# Reading a nanobody's interface with a bacterial acetyltransferase

The binder, a nanobody, covers a stretch of bacterial acetyltransferase made of loops, strands and helices, where nonpolar side chains sit among charged ones.

Target sequence: MKNSLILIGGGGHCKSCIDVIEQEGRFAIAGILDKTELVGARILDYPIIGTDEEIPRLVPDHYFLITVGQIKSPSTRLAIYTKLKETGARIATIVSPRAYLSSHARLGEGSIIMHGATINAGATIGNNCIINSHALVEHDAIIHDHCHIATGAIINGGVAVYEQTFIGSRVMTREYITIGAESFVAGGMNIYRDLPKQSRVTPS

Starting binder: QVQLQESGGGLVQPGGSLRLSCAASGDISSLISMGWYRQSPGKQRELVATILASGFTGHVYSVKGRFTISRENAKNAWYLQMNSLKPEDTGVYYCHAFFEGGRQSWGQGTQVTVSS

Structure prediction before any mutation:
């Protein structure tokens, strides 16, 4: 009997998460929570059955996964994570069977490792992170809580990415640098130096 | 493999009530949820209410407070109690079952017509 899983957020990222969950095969998706006006819609045949107000009623019988994306701001994912923790909810951690997760790496609660991602030896992934499709997190790198490492990004060895940071698609970092908390790095950028807290790196 | 049969539809005046029933035959041991969907004239089929295996119920905004989904496990039966019916509730109502592994079953539908 598979554990029952409620998804929170029914957007495009939710579609990708559903595919990973189905391929991993550890959970049965029972429904999705989103805004009142979206209740009744279906995401890949799974219905949106209610809003976040239903979380306390669902906690006794379900695991949860946050399937809201994170590009401009981590605030929505962080708020939902905080609410789940306050209610004592069980939060799933999901790993694609098409990803490589080293047995010498660590992976935090509520994080999802998408198809084709690689997490090498000694790496640590925090809580509530998205390690997106084909992203590479190299040896001894640390991805702190509430981060999104987007599609195809390369976080090289020994890099530390601090909490609530977005690293855009196909970003490449140098080894052994620090990217400070609450930073935004646009897709395609190369990062060669430490970035302070709340950095915004865009092509201009 | 699982077959669903709806009953209880009909013609009713605005403000009236109906109770739809859905009987399941076959093995429902892997059931995740049951739902009631409706298809109004000229529109696509939409969820009305759902009940999870856990007993949690969800209703779309347009029927919340008026419709109640419930189940009777001993009979493998599910119900939709529809109160305070409006003309916009008119349509074909389908019972739907969703199982582990993504398998689904649909009933053939029952007509509900709300008109003065």
């Amino acid at each position: 009997m598979k554990n029952s899983l409620i998804l929170i957020g029914g957007g495009g990222h939710c579609k990708s998460c559903i595919d990973v969950i189905e391929q991993e095969g550890r959970f049965a998706i029972a429904g999705i929570l989103d805004k009142t006006e979206l209740v009744g819609a279906r995401i890949l045949d799974y219905p949106i059955i209610g809003t976040d107000e239903e979380i306390p009623r669902l906690v006794p019988d379900h695991y949860f996964l946050i399937t809201v994306g994170q590009i401009k701001s981590p605030s929505t994912r962080l708020a939902i994570y905080t609410k789940l923790k306050e209610t004592g909810a069980r939060i799933a951690t999901i790993v694609s069977p098409r990803a490589y997760l080293s047995s010498h790496a660590r992976l935090g609660e509520g994080s999802i490792i998408m198809h084709g991602a690689t997490i090498n030896a000694g790496a640590t992934i925090g809580n509530n992170c998205i390690i997106n499709s084909h992203a590479l997190v190299e040896h001894d790198a640390i991805i702190h809580d509430h981060c999104h490492i987007a599609t195809g990004a390369i976080i090289n060895g020994g890099v530390a990415v601090y909490e609530q940071t977005f690293i855009g698609s196909r970003v490449m970092t140098r080894e052994y640098i620090t990217i400070g908390a609450e930073s935004f790095v646009a897709g395609g950028m190369n990062i060669y130096r430490d970035l302070p807290k709340q950095s915004r790196v865009t092509p201009s | 493999q699982v077959q669903l049969q709806e009953s209880g539809g009909g013609l009713v005046q605005p403000g009236g009530s109906l109770r739809l029933s859905c009987a399941a035959s076959g093995d429902i041991s892997s059931l995740i949820s049951m739902g009631w969907y409706r298809q109004s004239p000229g529109k696509q089929r939409e969820l009305v209410a759902t009940i999870l295996a856990s007993g949690f119920t969800g209703h779309v905004y347009s029927v919340k407070g008026r419709f109640t989904i419930s189940r009777e496990n001993a009979k493998n039966a599910w119900y939709l109690q529809m109160n305070s019916l409006k003309p916009e509730d008119t349509g074909v109502y389908y019972c739907h079952a969703f199982f582990e592994g993504g398998r689904q079953s649909w009933g053939q539908g029952t007509q509900v017509t709300v008109s003065s």

All structures and binding effects here come from computation, not experiment. Numbering is sequential along each chain, with no antibody scheme. Each mutant swaps binder residues in the reference, the best design so far.

## Mutant 1

Problem: CDR1's Ile32 rests against the target's Ala28 and Ala30. Does isoleucine 32 to aspartate weaken predicted binding?

Solution: Yes, greatly, and no reliable pose emerges. The nonpolar alanines probably cannot compensate a charge for shedding its water.

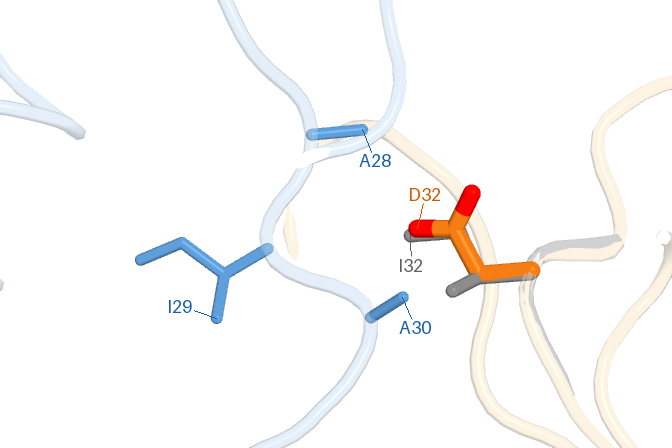
Isoleucine 32 to aspartate, overlaid on the reference pose by target Ala28 and Ala30, with the old side chain gray, the new orange and the target blue. Dashes in these pictures mark polar contacts in a single prediction; the text goes by what most predictions agree on, which may be fewer bonds.

## Mutant 2

Problem: CDR2's Phe56 lies against the target's Ile49, Glu54, Arg57 and Leu58. How does phenylalanine 56 to arginine alter the modelled interaction?

Solution: It is sharply diminished, with no dependable pose. Arginine likely fits the nonpolar surface poorly and may repel the target's Arg57.

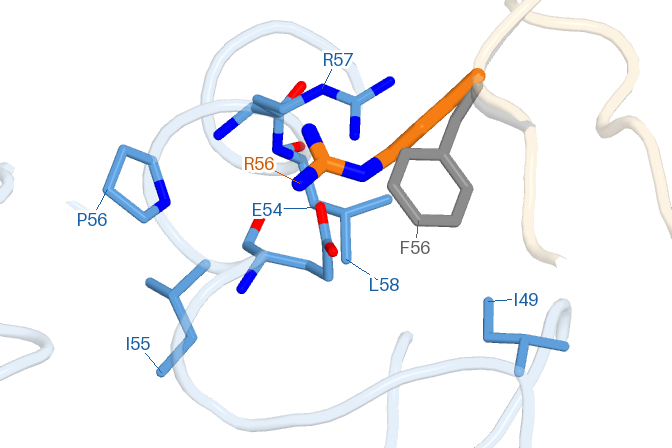
Phenylalanine 56 to arginine, overlaid on the reference pose by target Ile49, Glu54, Arg57 and Leu58.

## Mutant 3

Problem: CDR3's Phe98 meets the target's Tyr46. Would phenylalanine 98 to leucine hurt?

Solution: No, it is predicted to help, and becomes the reference. Leucine keeps the Tyr46 contact. Elsewhere, binder Glu100 reaches target Lys2 while binder Tyr61 leaves target Thr36, so a shift in seating may explain the gain.

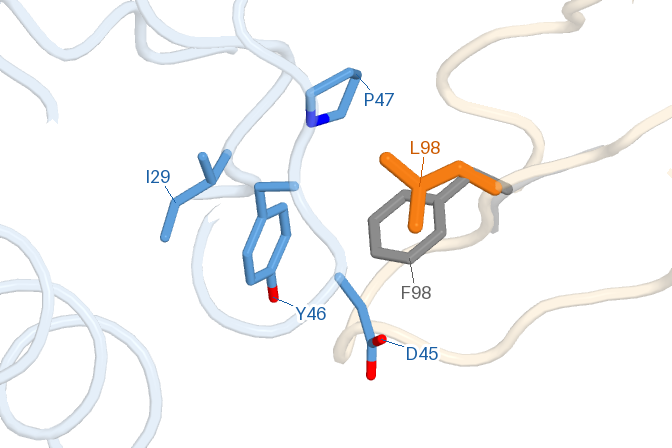
Phenylalanine 98 to leucine, beside target Asp45 and Tyr46.

## Mutant 4

Problem: CDR3's Gly102 grazes the target's Tyr46. With glycine 102 to arginine, is predicted binding up, down or flat?

Solution: Up, and this swap is carried forward. Arginine lies against Tyr46 and forms salt bridges with the target's Glu22 and Asp45. Its reach and positive charge appear to suit this acidic patch.

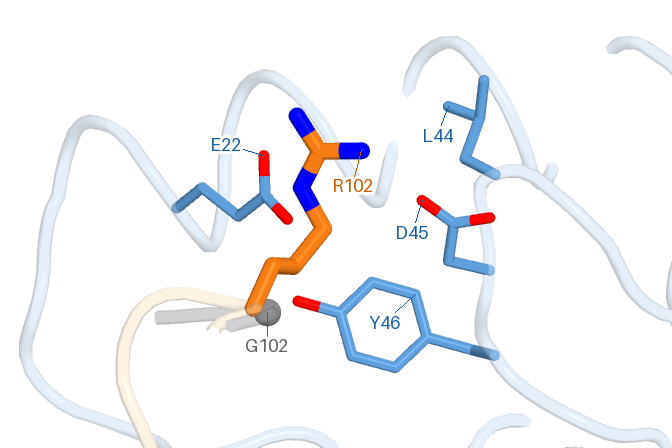
Glycine 102 to arginine, beside target Glu22, Asp45 and Tyr46.

## Mutant 5

Problem: Binder Ile32 contacts the target's Ala28 and Ala30. What happens with isoleucine 32 to valine?

Solution: Predicted binding stays about level, so the reference stands. Valine keeps only Ala30, while binder Arg102 settles against target Asp45. Nonpolar character seems to matter more here than exact size.

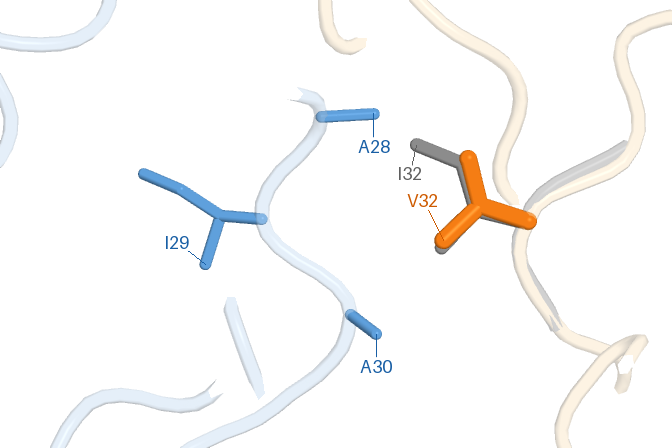
Isoleucine 32 to valine, beside target Ala28 and Ala30.

## Mutant 6

Problem: CDR3's Glu100 touches the target's Met1 and Lys2, hydrogen bonding to the latter's backbone. Is glutamate 100 to lysine expected to bind more tightly or more loosely?

Solution: Far more loosely. Lysine merely brushes the target's Met1, Lys2 and Ala28. Its side chain cannot accept a hydrogen bond and probably repels Lys2.

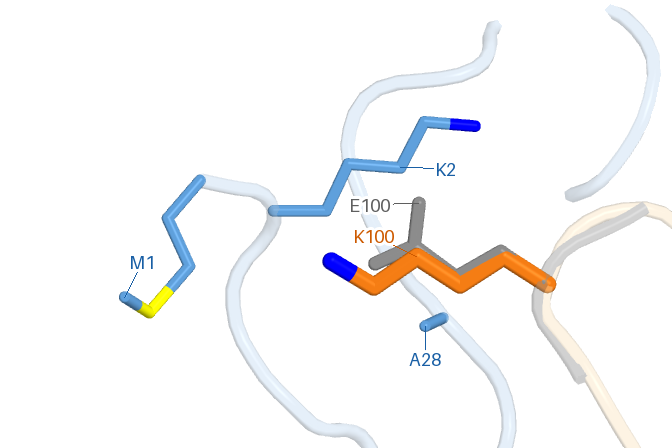
Glutamate 100 to lysine, beside target Met1, Lys2 and Ala28.

## Mutant 7

Problem: In CDR2, Leu52 contacts the target's Ala30 and Ile49, and Ser54 its Asp61. Do leucine 52 to valine and serine 54 to alanine together weaken predicted binding?

Solution: Yes, severely, leaving no trustworthy pose. Valine may fall short of its partners, and alanine lacks serine's hydroxyl, but the two effects cannot be separated.

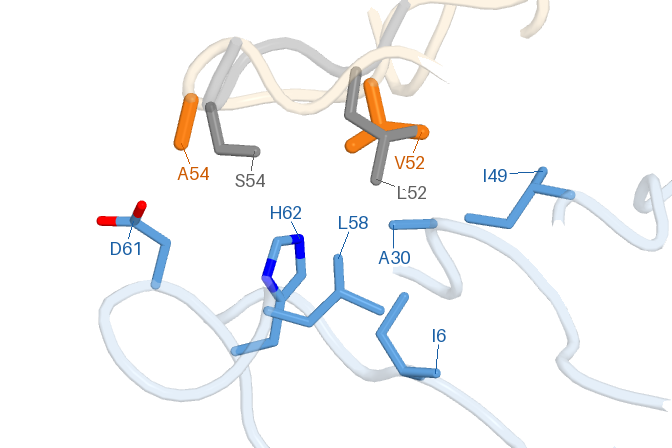
Leucine 52 to valine and serine 54 to alanine, with target Ala30, Ile49 and Asp61.

## Mutant 8

Problem: Binder Leu52 sits against the target's Ala30 and Ile49. State how leucine 52 to lysine alters the computed interaction.

Solution: It is greatly diminished, and the pose is uncertain. Burying a charge against these nonpolar residues is probably costly.

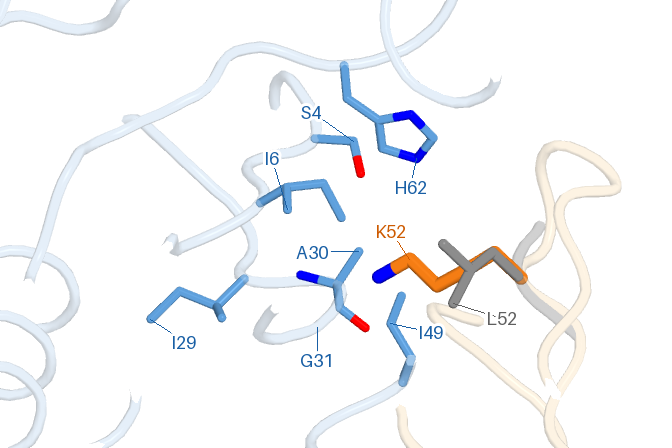
Leucine 52 to lysine, overlaid on the reference pose by target Ala30 and Ile49.

## Mutant 9

Problem: Binder Phe56 still covers the target's Ile49, Glu54, Arg57 and Leu58. Would phenylalanine 56 to arginine hurt in the current reference?

Solution: Yes, it is predicted to hurt badly, again without a reliable pose. The improved CDR3 apparently cannot make up for losing the ring.

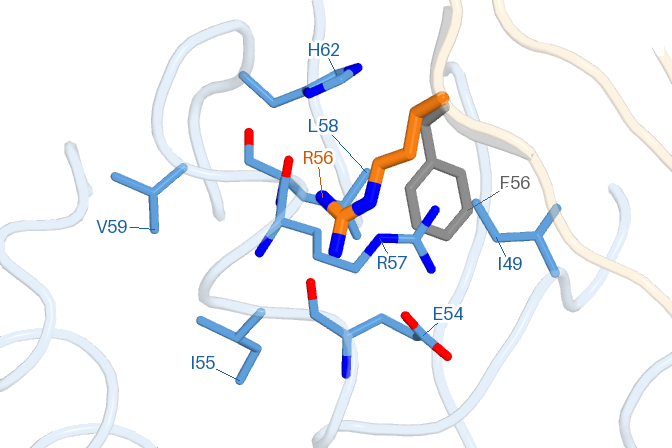
Phenylalanine 56 to arginine, overlaid on the reference pose by target Ile49, Arg57 and Leu58.

## Mutant 10

Problem: Binder Glu100 engages the target's Met1 and the backbone of its Lys2. For glutamate 100 to serine, is the prediction up, down or flat?

Solution: Down. Serine makes no lasting target contact and is probably too short. The drop is smaller than with lysine, perhaps because serine adds no repulsion.

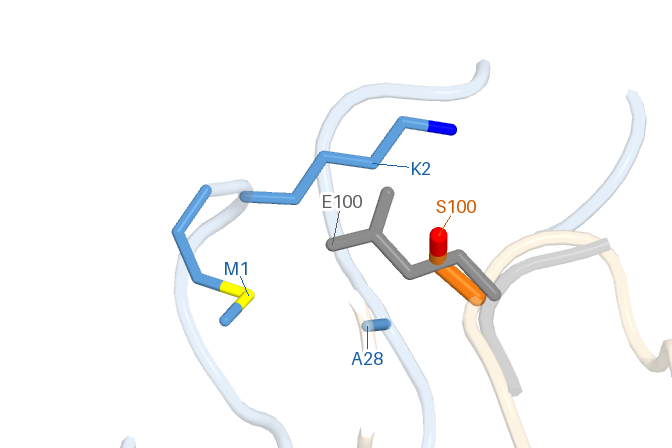
Glutamate 100 to serine, with target Met1 and Lys2.

## Mutant 11

Problem: Binder Phe56 spans the target's Ile49, Glu54, Arg57 and Leu58. What follows from phenylalanine 56 to alanine?

Solution: Predicted binding decreases steeply. Alanine only skims the target's Arg57, Leu58 and His62, although binder Thr57 gains a backbone hydrogen bond with target Arg57. Since alanine adds no charge, the ring's broad nonpolar face seems important in itself.

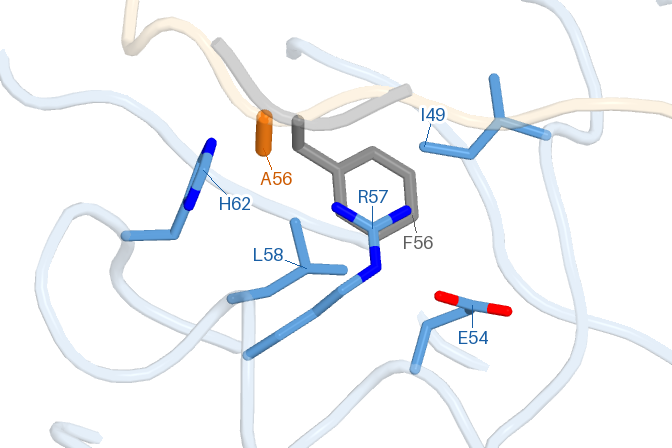
Phenylalanine 56 to alanine, with target Ile49, Arg57, Leu58 and His62.

## Mutant 12

Problem: CDR2's Thr57 has only glancing contact with the target's Arg57. Should threonine 57 to glycine bind more tightly or more loosely?

Solution: Much more loosely in the prediction, with no settled pose. So light a contact does not explain this. Glycine's flexibility may loosen the backbone beside binder Phe56.

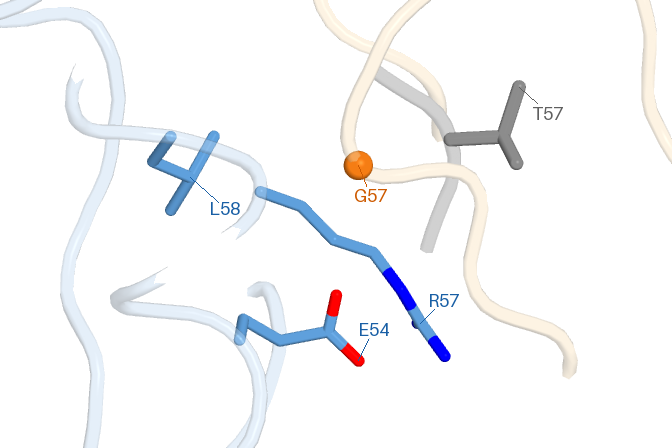
Threonine 57 to glycine, with target Glu54, Arg57 and Leu58.

## Mutant 13

Problem: Binder Thr57 brushes the target's Arg57. Does threonine 57 to glutamate make a weaker predicted binder?

Solution: Not weaker, just about equivalent, and the reference stays. Despite its opposite charge, glutamate only brushes that arginine too. This position may matter mainly for backbone shape.

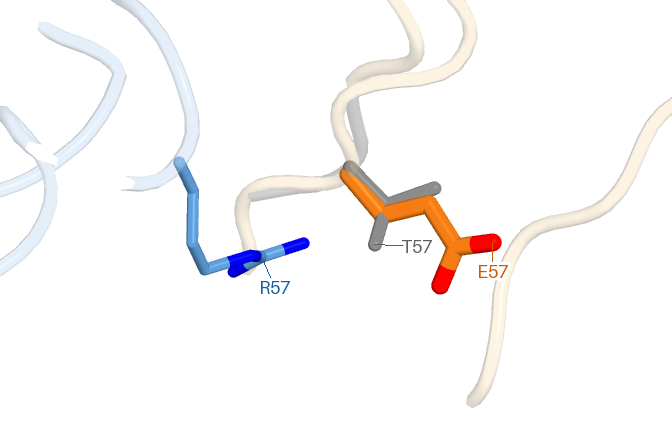
Threonine 57 to glutamate, near target Arg57.

## Mutant 14

Problem: CDR1's Leu31 scarcely meets the target's Met1. How does leucine 31 to isoleucine alter the modelled interaction?

Solution: It is essentially unaltered, and the swap is not kept. Isoleucine's contact with Met1 is just as faint, as might be expected of a similar side chain at the rim.

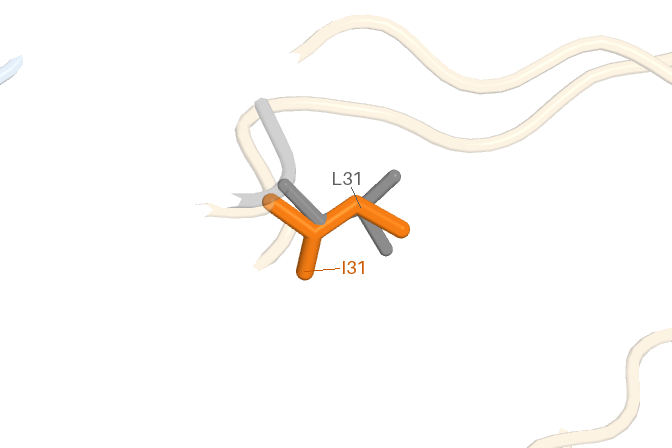
Leucine 31 to isoleucine, with no target residue near enough to draw.

## Mutant 15

Problem: CDR1's Ser30 grazes the target's Met1, while binder Arg102 pairs with its Glu22 and Asp45 and touches Tyr46. Would serine 30 to asparagine plus arginine 102 to glycine hurt?

Solution: Yes, the pair is predicted to hurt. Asparagine still grazes Met1, and glycine offers only a backbone hydrogen bond to Tyr46. The lost salt bridges are the likely cause, since mutant 4 tested arginine alone.

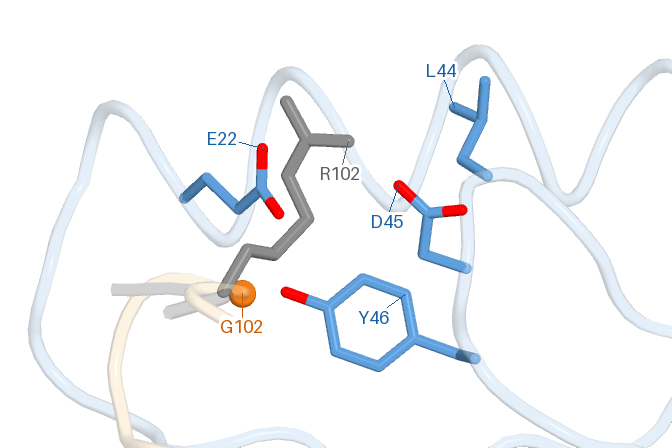
Arginine 102 to glycine, beside target Glu22, Asp45 and Tyr46.

## Mutant 16

Problem: Binder Glu100 contacts the target's Met1 and bonds to its Lys2 backbone. Does glutamate 100 to arginine send predicted binding up, down or flat?

Solution: Far down. Arginine loses both partners and rests on the target's Ala28. As with lysine, positive charge seems unwelcome near Lys2.

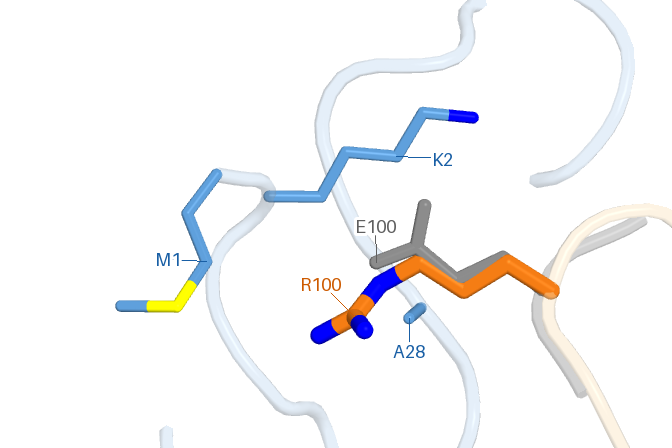
Glutamate 100 to arginine, with target Met1, Lys2 and Ala28.

## Mutant 17

Problem: Binder Ser54 touches the target's Asp61. What happens with serine 54 to aspartate?

Solution: Predicted binding decreases. Aspartate gains a hydrogen bond to the target's His62 but sits against Asp61, where repulsion between like charges probably outweighs it.

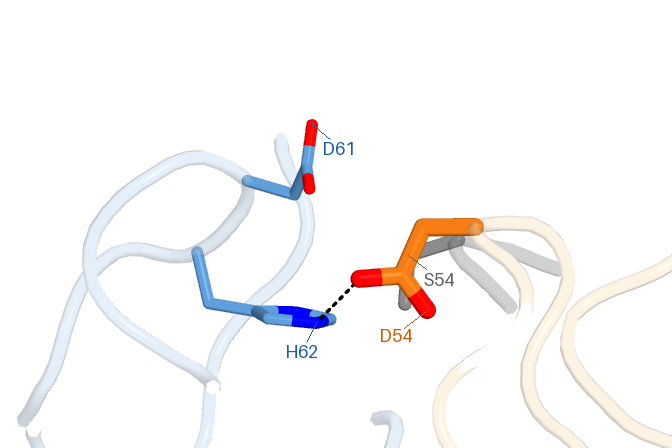
Serine 54 to aspartate, beside target Asp61 and His62.

## Mutant 18

Problem: Binder Ser30 skims the target's Met1, and binder Leu98 contacts its Tyr46. With serine 30 to asparagine and leucine 98 to phenylalanine, is predicted binding tighter or looser?

Solution: Tighter, and both swaps are kept. Asparagine now rests on Met1, phenylalanine covers target Asp45 as well as Tyr46, and binder Glu100 adds target Ala28. Neither swap can be credited alone. Leucine did better in mutant 3, so the preference at 98 may depend on surrounding residues.

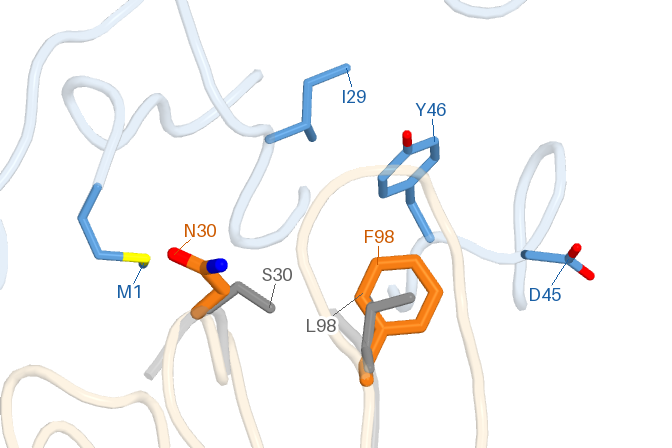
Serine 30 to asparagine and leucine 98 to phenylalanine, with target Met1, Asp45 and Tyr46.

## What the predictions favor

Mutant 18 is the best design overall, with a confidently modelled interface and far better predicted binding than the start. Its net swaps are serine 30 to asparagine and glycine 102 to arginine.

Final binder: QVQLQESGGGLVQPGGSLRLSCAASGDISNLISMGWYRQSPGKQRELVATILASGFTGHVYSVKGRFTISRENAKNAWYLQMNSLKPEDTGVYYCHAFFEGRRQSWGQGTQVTVSS

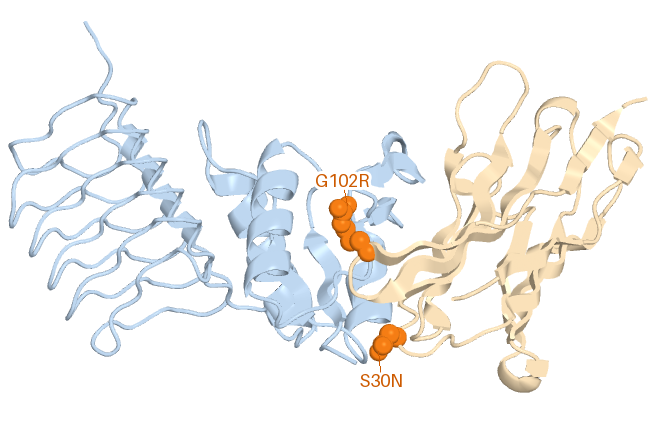
The final complex, target pale blue and binder pale orange, with side chains that differ from the start as orange spheres.

The predictions favor nonpolar binder residues over the target's Ala30, Ile49 and Leu58: isoleucine or valine at 32, leucine at 52 and a phenylalanine ring at 56. Phenylalanine or leucine at binder position 98 covers target Tyr46.

Around this core, they favor binder Arg102 facing target Glu22 and Asp45, binder Glu100 at the target's Lys2 backbone, and neutral serine at 54. Binder Tyr37 and Gln104 also contact target Arg42, but neither is tested.

In the binder, the predictions argue against aspartate at 32 or 54, positive charge at 52, 56 or 100, small side chains at 56 or 100, and glycine at 57 or 102.